The target is tRNA 2-thiouridine synthesizing protein D from Glaciecola.

Target sequence: MNKFLIFVTRSPFDSLNGLTALSFCEAAIELGHEIEQVFFYQQGVQQANVDIQPATGEKNLLAQWLAFSEQTKTPLNVCVTASIKRGVLSEPDATAMRLHCNVHCAFNPVGMADYFSALNTSSSCDPDALICMQF

Starting nanobody, numbered sequentially along its chain: QVQLQESGGGLVQAGGSLRLSCAASGSSIRLYSMGWYRQAPGKQRELVAVIGYRHIDYADSVKGRFTISRDNAKNTVYLQMDSLRPEDTAVYYCNAKRLTNAEEDYWGQGTQVTVSS

The two are predicted to dock like this:
Amino acid sequence: MNKFLIFVTRSPFDSLNGLTALSFCEAAIELGHEIEQVFFYQQGVQQANVDIQPATGEKNLLAQWLAFSEQTKTPLNVCVTASIKRGVLSEPDATAMRLHCNVHCAFNPVGMADYFSALNTSSSCDPDALICMQF
Amino acid sequence: QVQLQESGGGLVQAGGSLRLSCAASGSSIRLYSMGWYRQAPGKQRELVAVIGYRHIDYADSVKGRFTISRDNAKNTVYLQMDSLRPEDTAVYYCNAKRLTNAEEDYWGQGTQVTVSS
């Protein structure tokens, strides 16, 4: 059994990258592996943006991540700095900037320092190494 | 796509026990959050228990009396029902919700559980 950290770096506009990440998660679970968390950064933060609507006939990637999080209780973490830079705002940031919040509440806004702290805690509680997969 | 077949329902006296089984085919139950729901006549279908990827939840009305479990090798989910009450009388349905797609929500045909006084 392996534990995976899933890094999502590409936008929902770049075709099937997010669906590839979801397909990996399903295959890993089917084989008895664990998904520790999913971390969205760079252009990947746009996958948390509720204001982005898929065109008719396109897969709703946000809805699929929400289903995954709800059904597996896997944390969905989104990089605060990358989000702000790209107009993806959590409630505190939107309020501070007098703008509108557009991050879905299922996503946890995190800073890179907080992310590394959470990663170290997971590693110290489990002797198995975490495997990083980037999409 | 997954097909679900319930079994183990029947008539039992109050205070008795039953074990329901839900055999799945067509897909691995590892890819689904599996659950048991029940519907009494004239009532809305209600959650009884769910066994997910890393969690198990029960309705308050059945906590301590019912136990959900899964056997991935047999592709089967169970509901052990102890200390049965007449209020537990209902059709019990097995449910599978795809981990990555909320629209893939599958149901069995149901099995009748009747608890007599």

All structures and binding effects described here are computed predictions rather than measurements.

## Round 1: R30T

The binder's R30, in CDR1, rests against target E30. What happens if it becomes threonine?

Predicted affinity is about the same, so the starting design remains the incumbent, the best so far. T30 only grazes target I29 and E30, suggesting that the arginine's contact adds little.

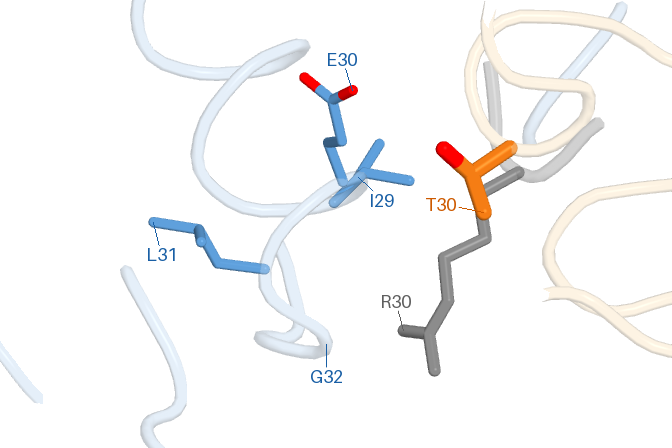
R30T near target I29 and E30, with the old side chain gray, the new one orange and target residues blue. The close-ups each come from a single predicted structure, whose polar contacts are dashed; a bond that most other predictions lack is treated as absent in the text.

## Round 2: Y53H

In CDR2, Y53 lies against target I29, E34 and T72 and hydrogen-bonds to the I35 backbone. How does histidine compare?

It is predicted to bind worse. H53 keeps target I29 and T72 but loses E34 and the backbone bond, and binder R54 loses its hydrogen bond to target T74. The shorter side chain probably cannot reach far enough.

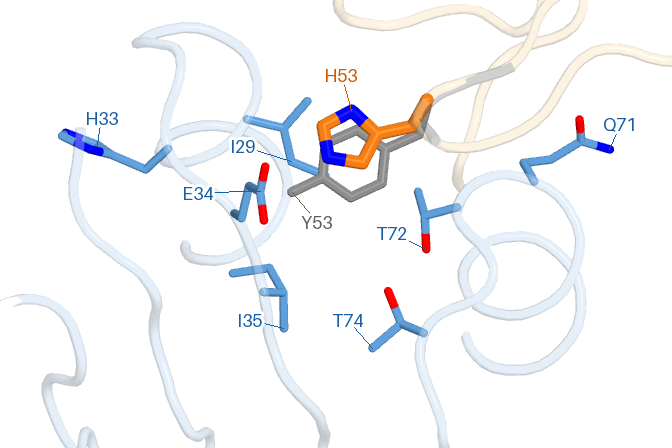
Y53H among target I29, E34, I35 and T72.

## Round 3: N101Q

N101, in CDR3, just brushes target A67. What does lengthening it to glutamine do?

The substitution is expected to reduce affinity. Q101 makes the same faint contact, while binder S33 no longer packs against target Q71. The local contacts do not explain why.

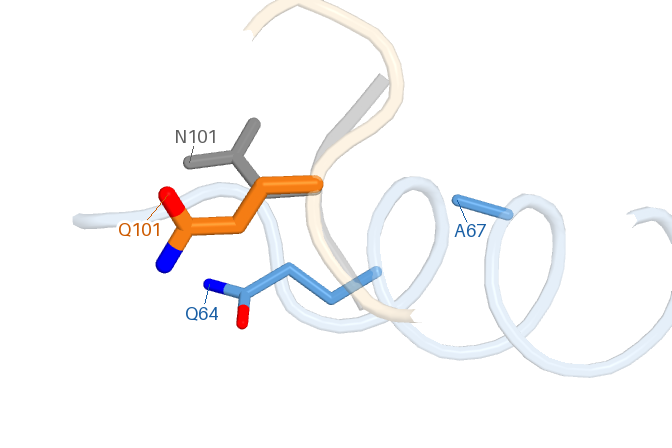
N101Q beside target Q64 and A67.

## Round 4: G52D

The binder's G52, in CDR2, lightly touches target Q71. What follows from placing aspartate here?

Predicted affinity is much lower, and the model finds no reliable binding arrangement. There may be too little room for a side chain, or its charge may be repelled by target E70.

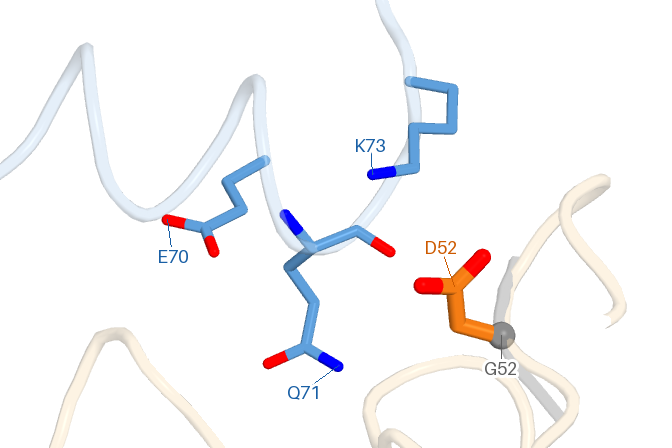
G52D near target E70, Q71 and K73.

## Round 5: Y53L

How does leucine fare in place of binder Y53, which contacts target I29, E34, I35 and T72?

This variant is expected to be a far weaker binder and cannot be placed with confidence. Leucine lacks both the ring and the hydroxyl, so it plausibly sacrifices packing and hydrogen bonding together.

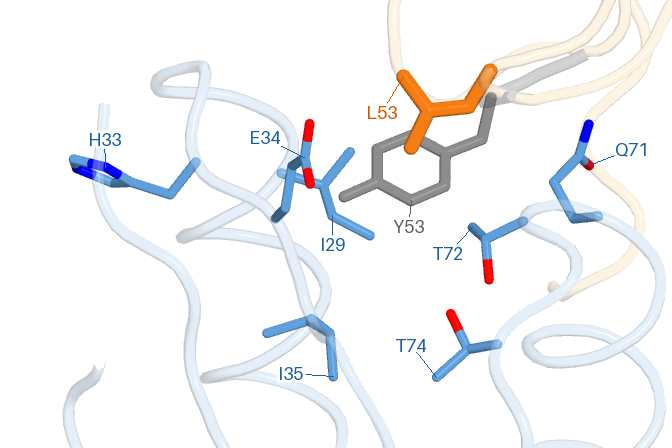
Y53L among target I29, E34, I35 and T72.

## Round 6: L31M, S33R and T100L

In CDR1, L31 meets target E26 and E30, and S33 hydrogen-bonds to target Q71. In CDR3, T100 touches target L22 and F68 and hydrogen-bonds to E26. What if they become methionine, arginine and leucine?

The combination is predicted to be severely damaging, leaving no dependable complex. Leucine cannot make threonine's side-chain hydrogen bond, but the three effects cannot be separated.

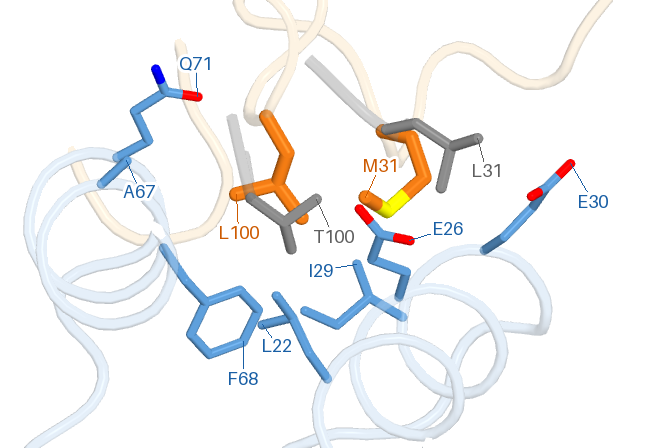
T100L and L31M with target L22, E26, E30 and F68.

## Round 7: S33K

Binder S33 packs against target Q71 as well as hydrogen-bonding to it. What does lysine do here?

It is expected to enhance affinity, and S33K joins the incumbent. K33 makes the same kinds of contact with Q71, so these alone do not explain the gain. A positive charge may suit the neighborhood of target E70.

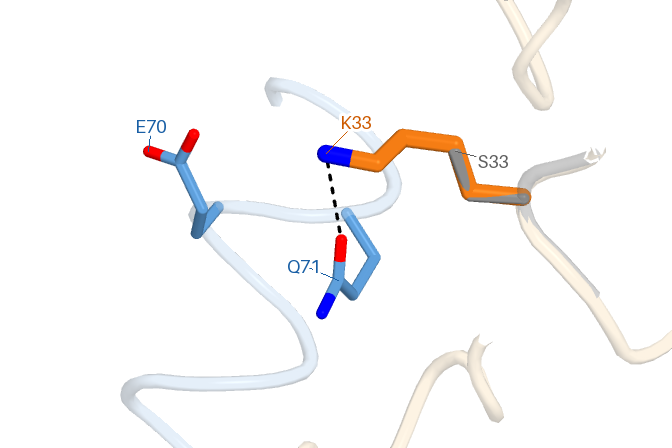
S33K beside target E70 and Q71.

## Round 8: L99I

L99, in CDR3, nestles against target I29, Q71 and T72, and its backbone hydrogen-bonds to that of target F68. How does its isomer isoleucine compare?

The variant is predicted to bind better, and L99I is carried forward. I99 keeps those contacts and adds target E26, although binder T100 loses its packing against F68. Branching nearer the backbone may fit better between the target's helices.

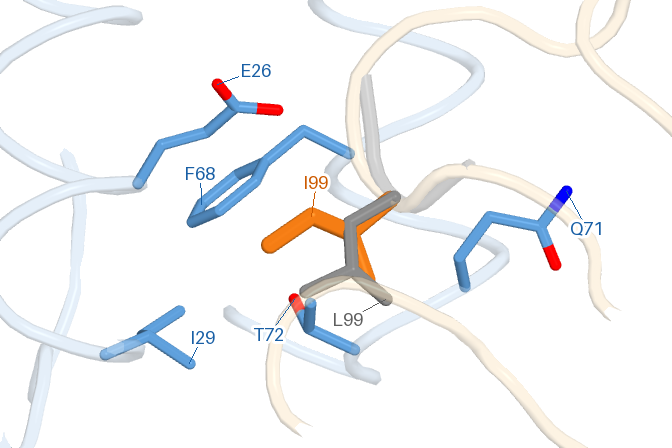
L99I among target E26, I29, F68, Q71 and T72.

## Round 9: K33D

In the incumbent's model, binder K33 now forms a salt bridge with target E70 alongside its Q71 contacts. What does reversing the charge do?

Predicted affinity is far lower. D33 still leans on Q71 but has neither the salt bridge nor the hydrogen bond, and packing shifts around binder R54, I99 and T100. Repulsion from E70 is a likely cause.

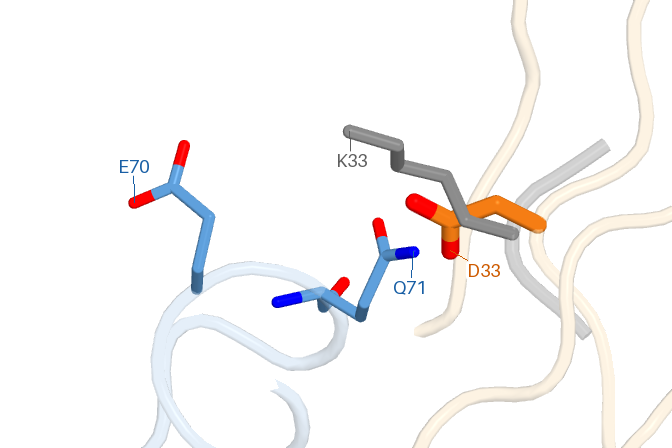
K33D beside target E70 and Q71.

## Round 10: R98D

R98, in CDR3, forms a salt bridge with target E26. What happens with aspartate instead?

The design is predicted to bind much worse, and its position on the target becomes uncertain. An attractive charge pair has probably turned into a repulsive one.

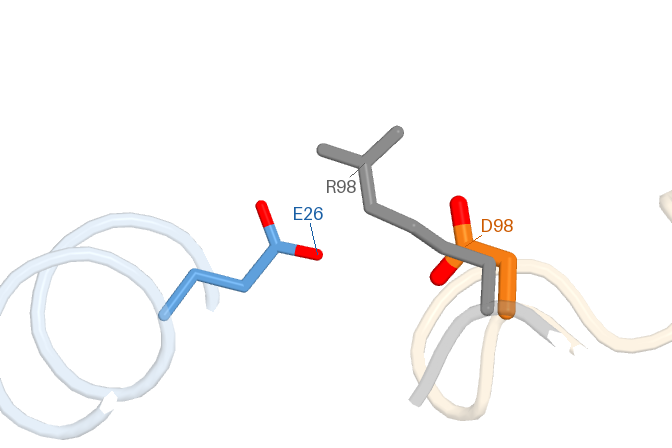
R98D near target E26, with the variant laid onto the earlier design's pose.

## Round 11: N101S

Binder N101 skims target A67. What comes of shortening it to serine?

The substitution is predicted to be tolerated, with no clear gain, and the incumbent stands. S101 touches A67 just as lightly, so there seems to be little interaction to lose.

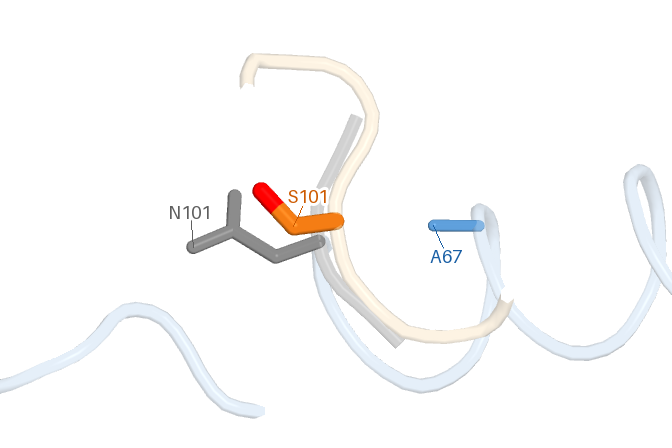
N101S beside target A67.

## Round 12: Y53F

Binder Y53 lies on target I29, E34 and T72, and here hydrogen-bonds to the backbones of target H33 and I35. What does removing its hydroxyl do?

Phenylalanine is expected to reduce affinity sharply. F53 retains the packing but loses both bonds. Binder R54 also loses its bond to target T74, and binder I99 its contact with target E26. The hydroxyl appears to anchor this part of the interface.

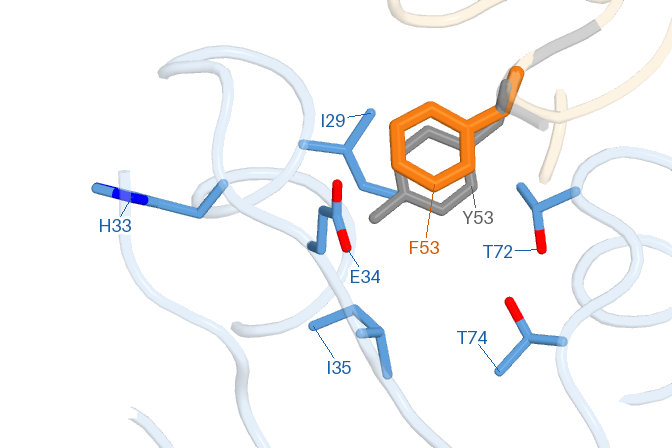
Y53F among target I29, H33, E34, I35 and T72.

## Round 13: R30K, H55L and I99Y

Binder R30 touches target E30, H55 in CDR2 rests on target K73, and binder I99 sits among target E26, I29, Q71 and T72. How do lysine, leucine and tyrosine fare together?

The result is expected to be a much weaker binder, with no trustworthy placement. Tyrosine may be too bulky for position 99, though none of these substitutions is tested alone.

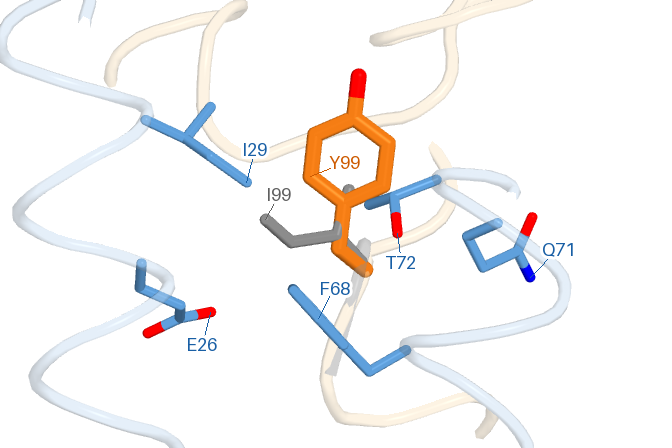
I99Y among target E26, I29, F68, Q71 and T72.

## Round 14: K33T

Binder K33 pairs with target E70 and hydrogen-bonds to Q71. What happens with threonine?

Predicted affinity is essentially unchanged, and the incumbent keeps lysine. T33 gives up the salt bridge but bonds to both the side chain and backbone of Q71, while binder I99 and T100 gain packing against target F68. These gains may compensate, suggesting that a positive charge is optional here.

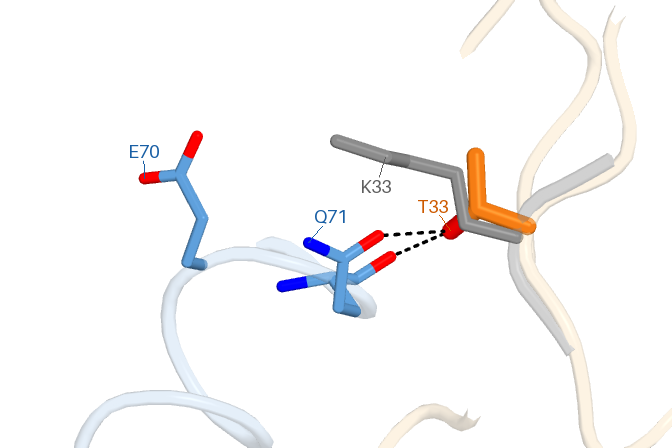
K33T beside target E70 and Q71.

## Round 15: R30T, L31I and N101S

Binder R30 meets target E30, binder L31 lies on target E26 and E30, and binder N101 brushes target A67. How do threonine, isoleucine and serine fare together?

The combination is predicted to be advantageous, and all three enter the incumbent. I31 keeps E26 and E30, T30 grazes target I29 and E30, and S101 skims target A67 and Q71. R30T and N101S were each neutral alone, which hints at a better fit for I31, but no variant isolates it.

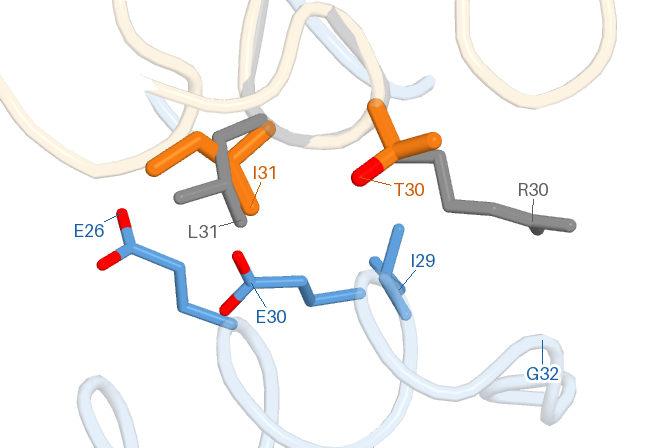
L31I and R30T near target E26, I29 and E30.

## Round 16: S28Y, K33Y and A102F

In CDR1, S28 touches target E30 and K33 engages target E70 and Q71. A102, in CDR3, just reaches target A63 and A67. What if all three become aromatic?

The variant is predicted to bind far worse and yields no convincing complex. The rings may crowd the interface, but no single one can be blamed.

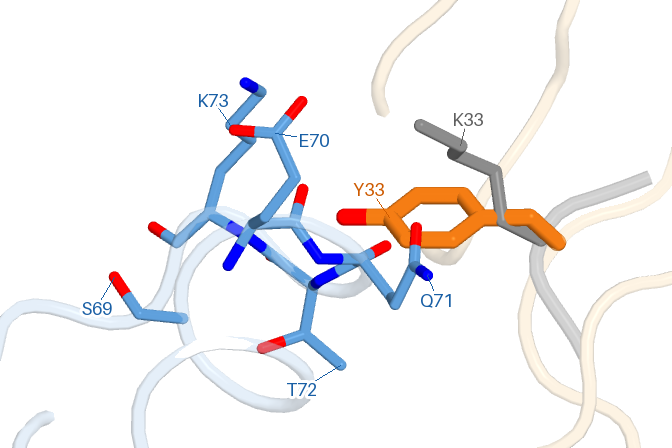
K33Y near target E70 and Q71, with the variant laid onto the earlier design's pose.

## Round 17: T30I, I31T and H55R

Binder T30 grazes target I29 and E30, binder I31 packs against target E26 and E30, and binder H55 meets target K73. What do isoleucine, threonine and arginine do in their places?

Together they are predicted to be highly damaging, and the binding arrangement is unresolved. Arginine may repel K73, or threonine may pack less well at position 31.

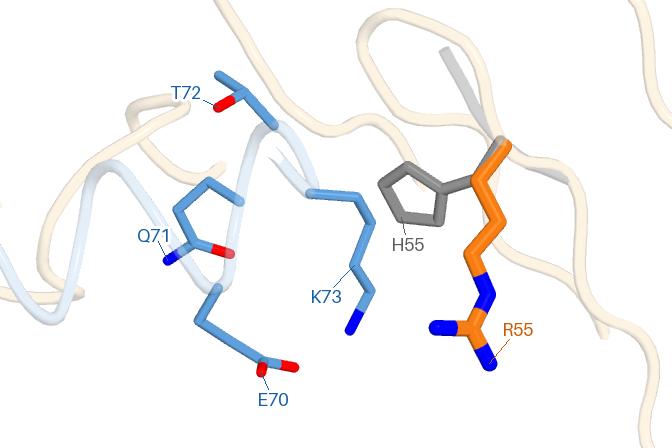
H55R near target T72 and K73, with the variant laid onto the earlier design's pose.

## Round 18: Y53L

Binder Y53 still contacts target I29, E34, T72 and the I35 backbone. How does leucine fare in the present incumbent?

Predicted affinity is again much lower. L53 holds on to I29 alone, and binder R54 loses its packing against T72. Hydrophobicity alone seems insufficient here.

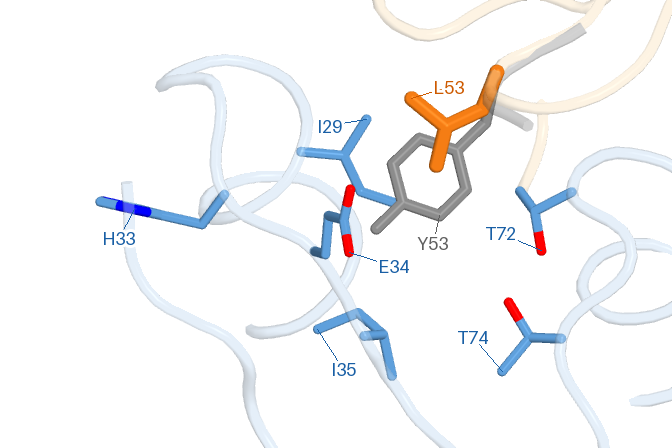
Y53L among target I29, E34, I35 and T72.

## What the predictions favor

The best design carries R30T, L31I, S33K, L99I and N101S. It is predicted to bind far better than the starting nanobody, with a confidently modelled interface.

Final sequence: QVQLQESGGGLVQAGGSLRLSCAASGSSITIYKMGWYRQAPGKQRELVAVIGYRHIDYADSVKGRFTISRDNAKNTVYLQMDSLRPEDTAVYYCNAKRITSAEEDYWGQGTQVTVSS

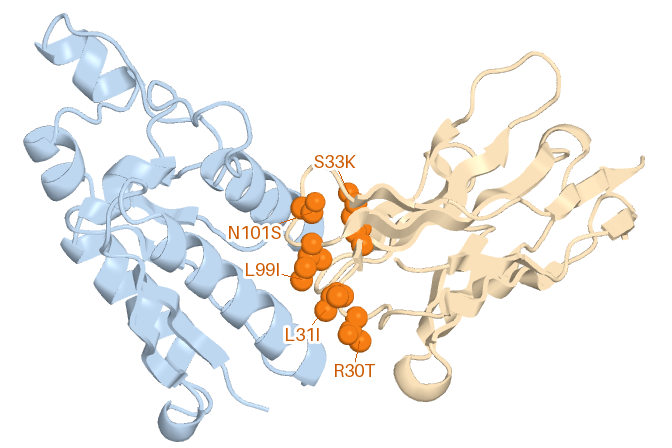
The final complex, with the target pale blue, the binder pale orange and side chains that differ from the start as orange spheres.

In CDR2, the predictions favor tyrosine at 53, with a ring for packing and a hydroxyl for the target backbone at I35. Histidine, leucine and phenylalanine all fall short. Beside it, binder R54 hydrogen-bonds to target I35, T72 and T74, and binder H55 rests on target K73.

In CDR3, they favor a positive R98 opposite target E26 and a compact, branched isoleucine at 99 between the target's helices, with binder T100 adding a hydrogen bond to E26. In CDR1, they favor lysine or threonine at 33, bonding to target Q71, and the best design keeps a branched hydrophobic residue at 31. Peripheral binder positions 30 and 101 accept small polar residues.

The predictions argue against aspartate at binder positions 33, 52 and 98, all near target glutamates, and against glutamine at 101. Combinations that add bulky aromatic residues also fare poorly, although the share of each substitution is unknown.